User: The target is a Rap1a immunity protein domain-containing protein from Aestuariivirga.

Target sequence: MIRTSRLLSAALFALAGLAPLPASAGTVTGQQLLSLCTANMWGKGHATEAAECMGYVIGVSDTFNCIESDHGFTWDSGRGVSQPAMVASVVQWLQNHPEALQFEAHRVVGAALQAAFPCK

Starting antibody Fv, numbered sequentially along each chain: VH: EVQLVESGGGLVQPGGSLRLSCAASGFTFSNAGMHWVRQAPGKGLEWVASISLYMGITSYADSVKGRFTISADTSKNTAYLQMNSLRAEDTAVYYCARSSDDDDDDDDDDDDDYGFYWGQGTLVTVSS VL: DIQMTQSPSSLSASVGDRVTITCRASQSIGDDLAWYQQKPGKAPKLLIYSADTLQSGVPSRFSGSRSGTDFTLTISSLQPEDFATYYCQQYPYLRLTFGQGTKVEIK

A model of the two together, with the target as the first chain:
């Protein structure tokens, strides 16, 4: 939930007319990611949201490791961490960092994986 | 058949500690969502804590966060609620509940259980 | 947290009456709402899940509906065994909440 970027970007692009407004495009927020990752936690019927969450977390996790950082984050991708454990680390990190709900979700994933699975 | 049996309730003084157990059978425990819900005498239902055993995620009501800990031992098919720094307002019947299906059939959509299966409850009384 | 505002807190009714109980969610929860019946000294019993889906073994006089964030439990013709307390519960997120309950009593 990056309120300022959504509001400001939408207004300015609409007035300019030349650049297409990225409606739901741009950056997934920590809040949007948390909602996807927890939608199916205690009940069924939200399999699409669970798959979107898993795909997002895995996709971001593939972009960095202990050798190639992303925005200063590293993580131990060679530990054999399960996909559910990766998602759980993101959810738990957001529970402990509610200010990050308005951050870009890919940074949330970076911070969460670094915290849960640090490099040696 | 799903069965949940709570134990460990009793009388305890304010500031004391108590550990509740919920022995489970009749489903795959390692994939379960397990919950504690309490009901003070003459009052409504209040969610206390939950654990996703598949993901290892815990969640707590604000009224108990920092004092209560939910956990599980998959080798014993048992969920626990460790209650520390107990207060008079914690006096309640504590129910254990389960929210996920452990059927081994490949479900299409006839297994959409969104509600709780409940144990019988165990009474915790916090009094001087 | 999502607050569930349940009304009324109690009601008196006679056998054969149509009874309606409402819950309002403080924000959208889709259809992820359950209704429970609880009799004194017993654990709650699931009646309805997914807002309008009747649990197996529950009599057809019970029904549920949703309009936006407003949810309704209806008993079309109250029976003697239906005098109980009813609770709604939301369940799609990390934190779960119950309505405060509606006690249905004999008039």
């Amino acid at each position: 939930m990056i309120r300022t970027s959504r509001l400001l970007s939408a207004a300015l692009f609409a007035l300019a007319g030349l650049a297409p407004l990225p409606a739901s495009a741009g950056t997934v927020t920590g809040q949007q990611l948390l909602s996807l990752c927890t939608a199916n936690m205690w009940g069924k019927g939200h399999a699409t949201e669970a798959a979107e969450c898993m795909g997002y977390v895995i996709g971001v996790s593939d972009t960095f490791n202990c050798i190639e950082s992303d925005h200063g984050f590293t993580w131990d991708s060679g530990r054999g961490v399960s996909q559910p454990a990766m998602v759980a680390s993101v959810v738990q990190w957001l529970q402990n960092h509610p200010e990050a709900l308005q951050f870009e979700a890919h940074r949330v994933v970076g911070a969460a994986l670094q915290a849960a699975f640090p490099c040696k | 058949e799903v069965q949940l049996v709570e134990s460990g309730g009793g009388l305890v003084q304010p500031g004391g500690s108590l550990r509740l157990s919920c022995a489970a059978s009749g489903f795959t425990f390692s994939n379960a969502g397990m919950h504690w819900v309490r009901q003070a005498p003459g009052k409504g239902l209040e969610w206390v804590a939950s654990i996703s055993l598949y993901m290892g995620i815990t969640s707590y009501a604000d009224s108990v966060k920092g004092r209560f800990t939910i956990s599980a031992d998959t080798s014993k098919n048992t969920a626990y609620l460790q209650m520390n720094s107990l207060r008079a307002e914690d006096t309640a019947v504590y129910y254990c509940a389960r929210s996920s299906d452990d059927d081994d059939d490949d479900d299409d959509d006839d297994d959409d259980d969104y509600g709780f299966y409940w144990g019988q409850g165990t009474l915790v009384t916090v009094s001087s | 947290d999502i607050q569930m505002t349940q009304s009324p807190s109690s009601l008196s009714a006679s056998v054969g009456d149509r009874v309606t109980i409402t819950c309002r969610a403080s924000q959208s929860i889709g259809d992820d709402l359950a209704w429970y019946q609880q009799k004194p000294g017993k654990a709650p019993k699931l009646l309805i899940y997914s807002a309008d889906t009747l649990q197996s073994g529950v009599p057809s006089r019970f029904s549920g509906s949703r309009s936006g964030t407003d949810f309704t439990l209806t008993i079309s013709s109250l029976q003697p065994e239906d005098f109980a307390t009813y609770y709604c519960q939301q369940y799609p997120y990390l934190r779960l909440t119950f309505g405060q309950g509606t006690k249905v009593e004999i008039k």

Model: Every structure and outcome here comes from prediction rather than measurement.

User: Round 1 combines VH S52I/D112F with VL D32N/Y93F. What happens?

Model: VH S52 rests against target W42, and VH D112 grazes target K44. VL D32 hydrogen-bonds to target H46, and the VL Y93 backbone to target W42. The set is predicted to be strongly deleterious. The antibody cannot be placed reliably, and no single substitution can be blamed.

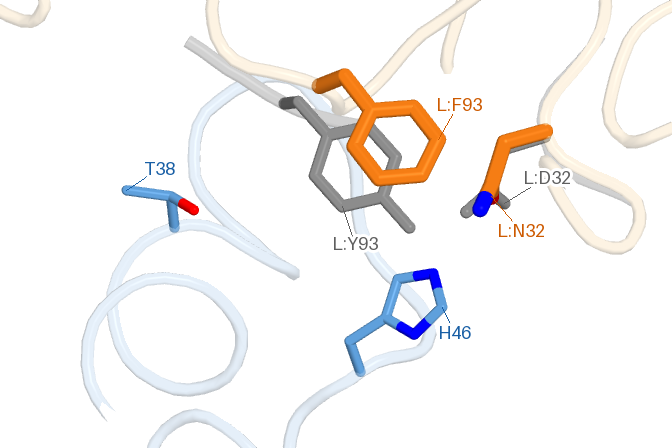
VL Y93F/D32N overlaid on the earlier pose near target T38 and H46, with old side chains gray, new ones orange and target residues blue. Throughout, dashed lines are the polar contacts of just the one model drawn; a bond that most other predictions lack is treated as absent in the text.

User: What about VH S52Q alone?

Model: This CDR-H2 serine contacts target W42. The variant ranks higher and becomes the incumbent. Glutamine touches both target M41 and W42, so its longer reach probably helps. VH T58 also gains a hydrogen bond to target Q92, while VL L94 leaves target M41.

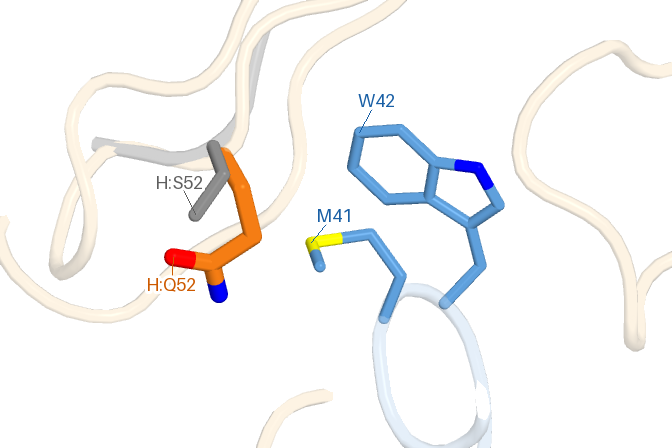
VH S52Q with target M41 and W42.

User: How does VL D32S fare?

Model: The CDR-L1 aspartate hydrogen-bonds to target H46. Replacing it is computed to be unfavorable. Serine keeps that bond, but VL L94 loses its hold on target W42 and VH T58 its bond to target Q92. Aspartate's length or charge may help seat the antibody.

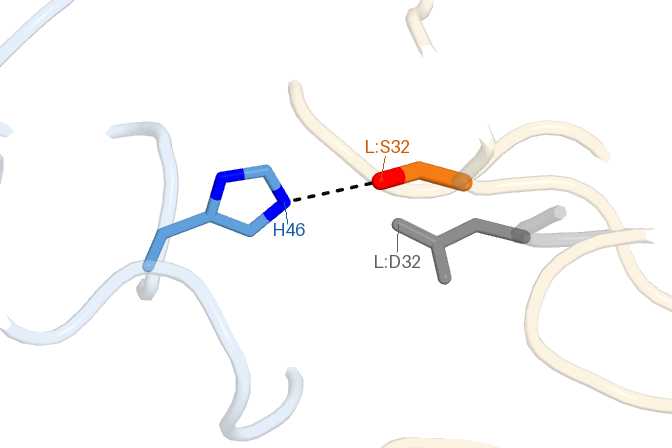
VL D32S with target H46.

User: Round 4 is VH D101P, in CDR-H3.

Model: VH D101 only brushes target K44. The substitution is predicted to be neutral and is not kept. Proline makes no lasting contact, suggesting the aspartate contributes little at this stage.

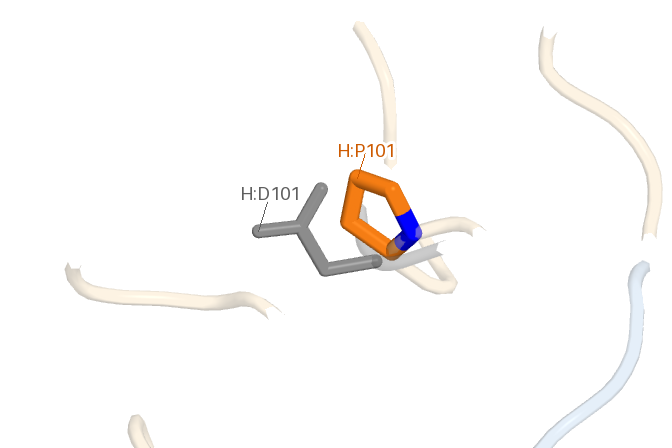
VH D101P, with no target residue close enough to draw.

User: And VH S50G?

Model: This CDR-H2 serine lies against target W42. The variant ranks about level with the incumbent, which stays. Glycine hardly reaches the tryptophan, but VH S99 gains a hydrogen bond to that residue's backbone, perhaps compensating.

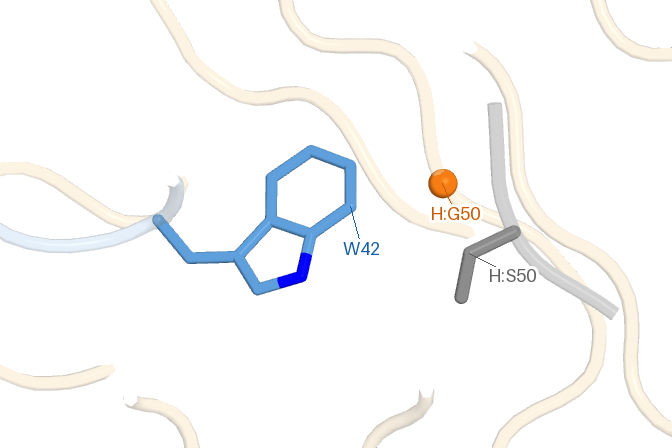
VH S50G with target W42.

User: What does VH S100V do?

Model: The CDR-H3 serine skims target W42 and G43. Valine is predicted to be beneficial and is carried forward. It only grazes target W42, and the bond from VH T58 to target Q92 disappears, so the contacts do not explain the gain.

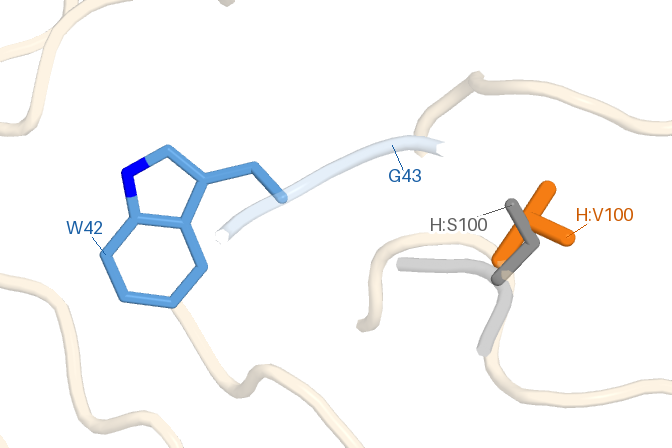
VH S100V with target W42 and G43.

User: Round 7 tries VH Y114D.

Model: This CDR-H3 tyrosine leans on target W42 and G43. The result is computed to be neutral, leaving the incumbent unchanged. Aspartate keeps the target G43 contact and hydrogen-bonds to the target K44 backbone, while VL Y91 now meets target W42 and G43. These gains plausibly offset the missing ring.

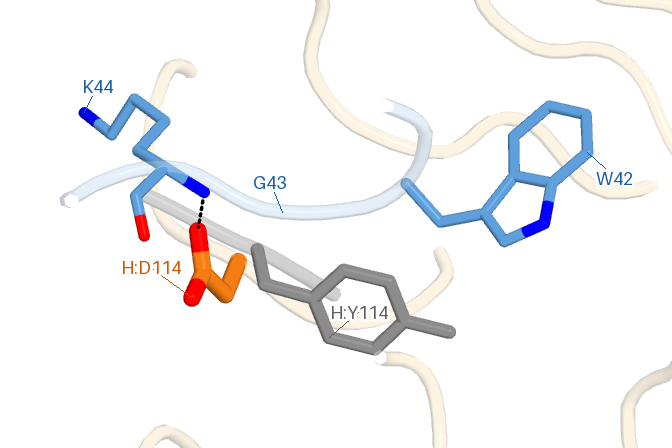
VH Y114D with target W42, G43 and K44.

User: How about VH D102N?

Model: The aspartate lightly touches target K44. The variant ranks lower and is dropped, although asparagine sits more closely against that lysine and VL Y93 gains a backbone hydrogen bond with target T38. The contacts offer no clear reason.

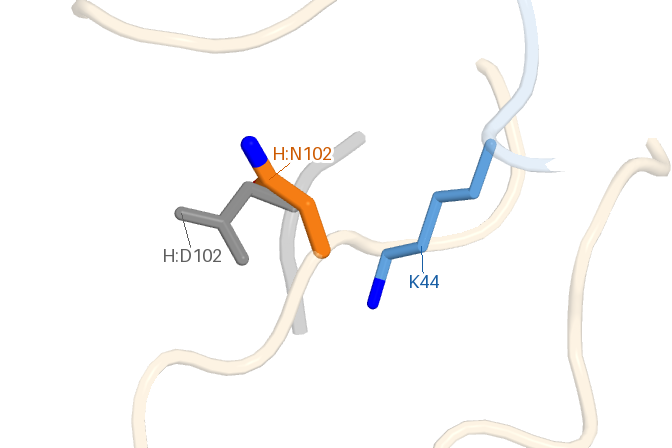
VH D102N with target K44.

User: Round 9 joins VH M55L with VL D32R/L94K/L96W.

Model: VH M55 touches target M41, V87 and A88, and VL D32 bonds to target H46. In CDR-L3, VL L94 contacts target T38, M41, W42 and Q95, while VL L96 meets target W42. The combination ranks far lower, with no dependable binding arrangement. Added charge and bulk around the target tryptophan could be responsible, but the effects cannot be separated.

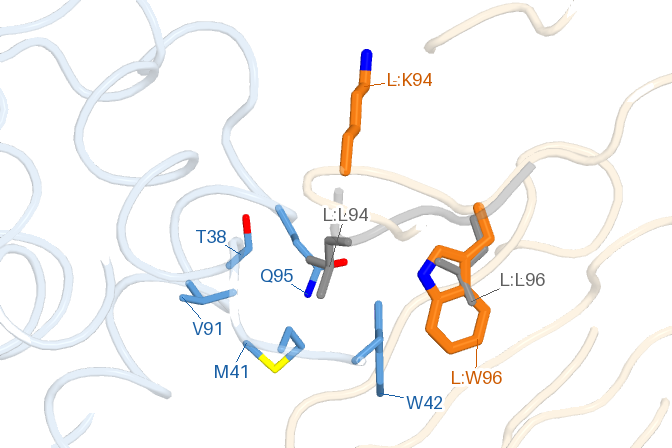
VL L94K/L96W overlaid on the earlier pose near target T38, M41, W42, V91 and Q95.

User: What of VH M55Y/I57M/D113T with VL D31Y?

Model: VH M55 and I57 together cover target M41, V87, A88 and V91. VH D113 shares a backbone hydrogen bond with target K44, and VL D31 has no stable contact. The set is computed to be unfavorable. VH Y55 trades target A88 for P84, and VH M57 adds target Q92, while VH T113 and VL Y31 make no persistent contact. Backbone bonds to target W42, K44 and Q95 vanish, which may outweigh the new packing.

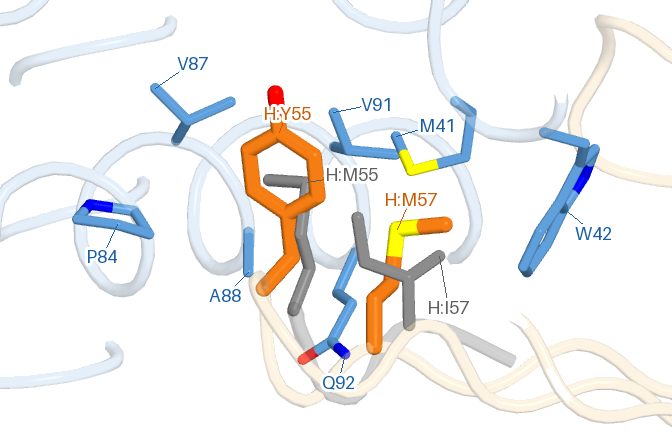
VH I57M/M55Y with target M41, W42, P84, V87, A88, V91 and Q92.

User: Round 11 is VL D32Y.

Model: The aspartate both touches and hydrogen-bonds to target H46. Tyrosine is predicted to be strongly deleterious, and the complex can no longer be modelled with confidence. The ring may be too bulky; since serine also ranks lower, aspartate's particular size and charge seem to suit this spot.

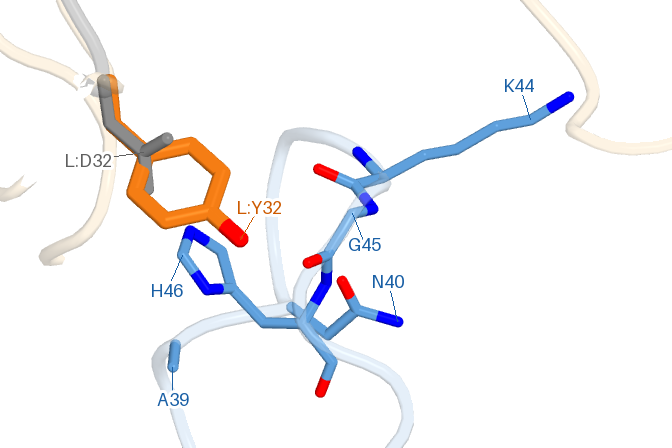
VL D32Y overlaid on the earlier pose near target A39, N40, K44, G45 and H46.

User: What happens with VH V100S/D102N/D104F/Y114D?

Model: All four lie in CDR-H3. VH V100 grazes target W42, VH D102 grazes target K44, VH D104 has no regular partner, and VH Y114 rests on target W42 and G43. This variant ranks higher and becomes the incumbent.

VH F104 nestles among target C37, N40, A50, C53, M54 and V87, a largely nonpolar patch suited to an aromatic ring. VH N102 meets target N40, VH D114 bonds to the target K44 backbone, and VH S100 brushes that lysine. VH D101 also forms a salt bridge with target K44, and the VH G56 backbone bonds to target Q92. Phenylalanine is the likeliest driver, since VH D102N alone ranks lower, VH Y114D alone is neutral and VH V100S undoes an earlier gain. No variant isolates it, however.

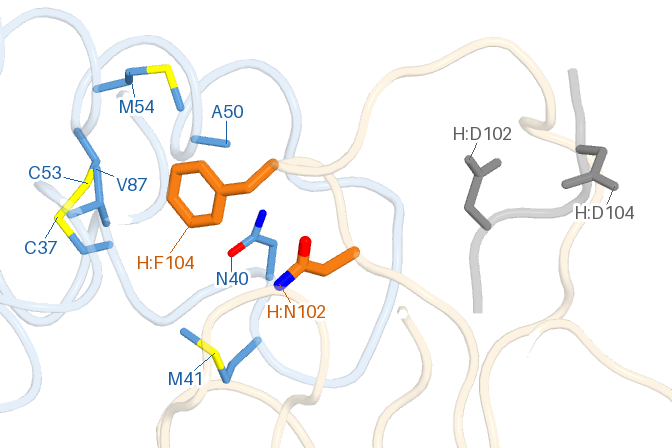
VH D104F/D102N near target C37, N40, M41, A50, C53, M54 and V87, with the old binder overlaid on the new pose.

User: And VH N102E?

Model: The asparagine sits against target N40. Glutamate is computed to be unfavorable. It contacts target K44 instead, the VH D101 salt bridge and VH G56 bond disappear, and VH F104 loses target C37. The longer acid may compete for the lysine and shift the loop.

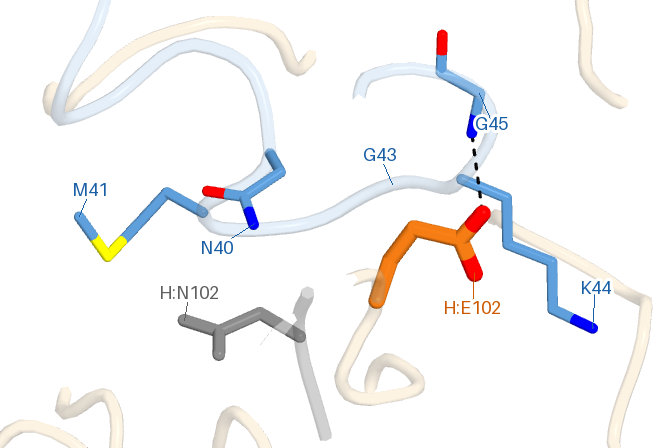
VH N102E with target N40, M41, G43, K44 and G45.

User: Round 14 is VH I57V.

Model: This CDR-H2 isoleucine contacts target M41, A88 and V91. The substitution is predicted to be neutral, so isoleucine stays. Valine reaches the same residues, suggesting the extra carbon is dispensable.

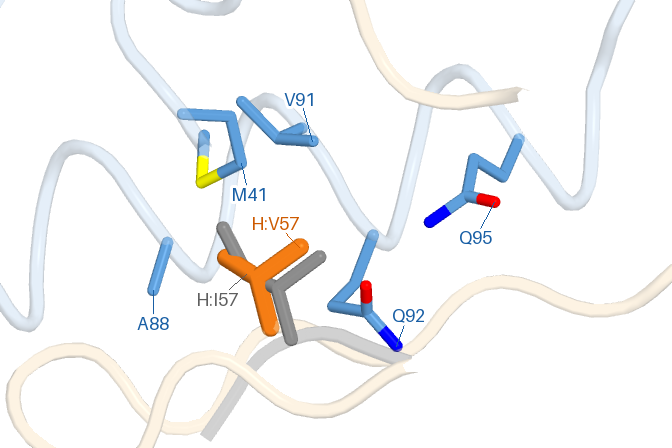
VH I57V with target M41, A88, V91, Q92 and Q95.

User: How does VH G33F do?

Model: The CDR-H1 glycine is in marginal contact with target W42. The variant ranks far lower, and its placement on the target becomes uncertain. There is probably no room for a ring beside the tryptophan.

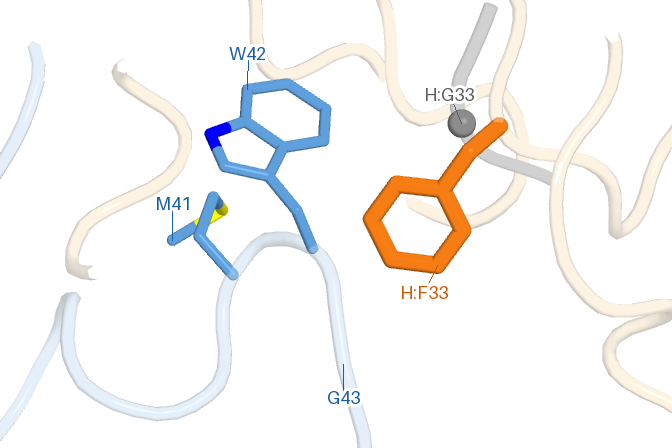
VH G33F overlaid on the earlier pose near target M41, W42 and G43.

User: What about VL L94F?

Model: The leucine touches target T38, V91 and Q95, and its backbone bonds to target W42. Phenylalanine is predicted to be strongly deleterious. It preserves those contacts, but neighboring VL Y93 loses its packing against target S35 and T38 and its backbone bond with the latter. The larger ring likely nudges CDR-L3 out of place.

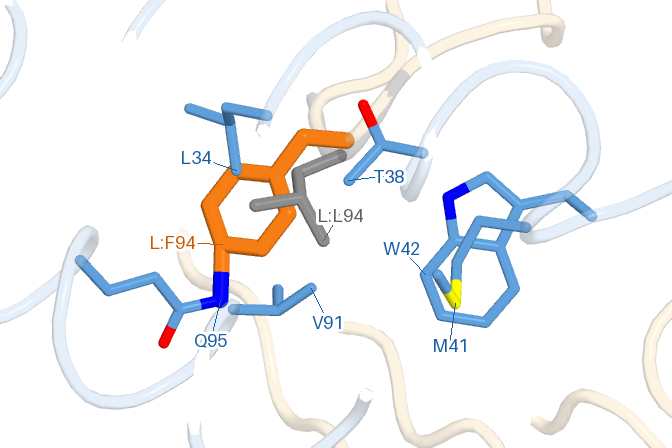
VL L94F with target L34, T38, M41, W42, V91 and Q95.

User: Which design is best overall, and what does this target want?

Model: The round 12 design, carrying VH S52Q/D102N/D104F/Y114D, ranks far higher than the start and has a confidently predicted interface.

Its sequences are: VH: EVQLVESGGGLVQPGGSLRLSCAASGFTFSNAGMHWVRQAPGKGLEWVASIQLYMGITSYADSVKGRFTISADTSKNTAYLQMNSLRAEDTAVYYCARSSDNDFDDDDDDDDDDGFYWGQGTLVTVSS VL: DIQMTQSPSSLSASVGDRVTITCRASQSIGDDLAWYQQKPGKAPKLLIYSADTLQSGVPSRFSGSRSGTDFTLTISSLQPEDFATYYCQQYPYLRLTFGQGTKVEIK

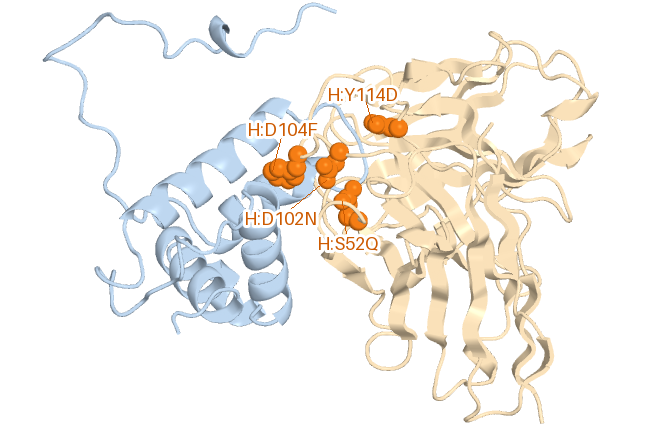
The whole final complex, with the target pale blue, the binder pale orange and side chains that differ from the start as orange spheres.

The predictions favor a close fit around target W42, supplied by VH H35, S50 and Q52 and VL L96, with backbone hydrogen bonds from VL Y93 and L94. Glutamine at VH 52 also reaches target M41. Nonpolar side chains at VH 55 and 57 cover target M41, V87, A88 and V91, with isoleucine or valine serving at 57.

They also favor the CDR-H3 that places VH F104 against target A50, C53 and M54, though its benefit is seen only in combination. Alongside it, asparagine is preferred to glutamate at VH 102, next to target N40. Aspartates suit the target loop holding K44 and H46: VH D101, D103 and D114 and VL D32 all make polar contacts there.

The substitutions to avoid, by these predictions, are aromatic rings at VH 33, VL 32 and VL 94, and serine at VL 32. Keeping a residue's own contacts is not enough if its neighbors lose theirs.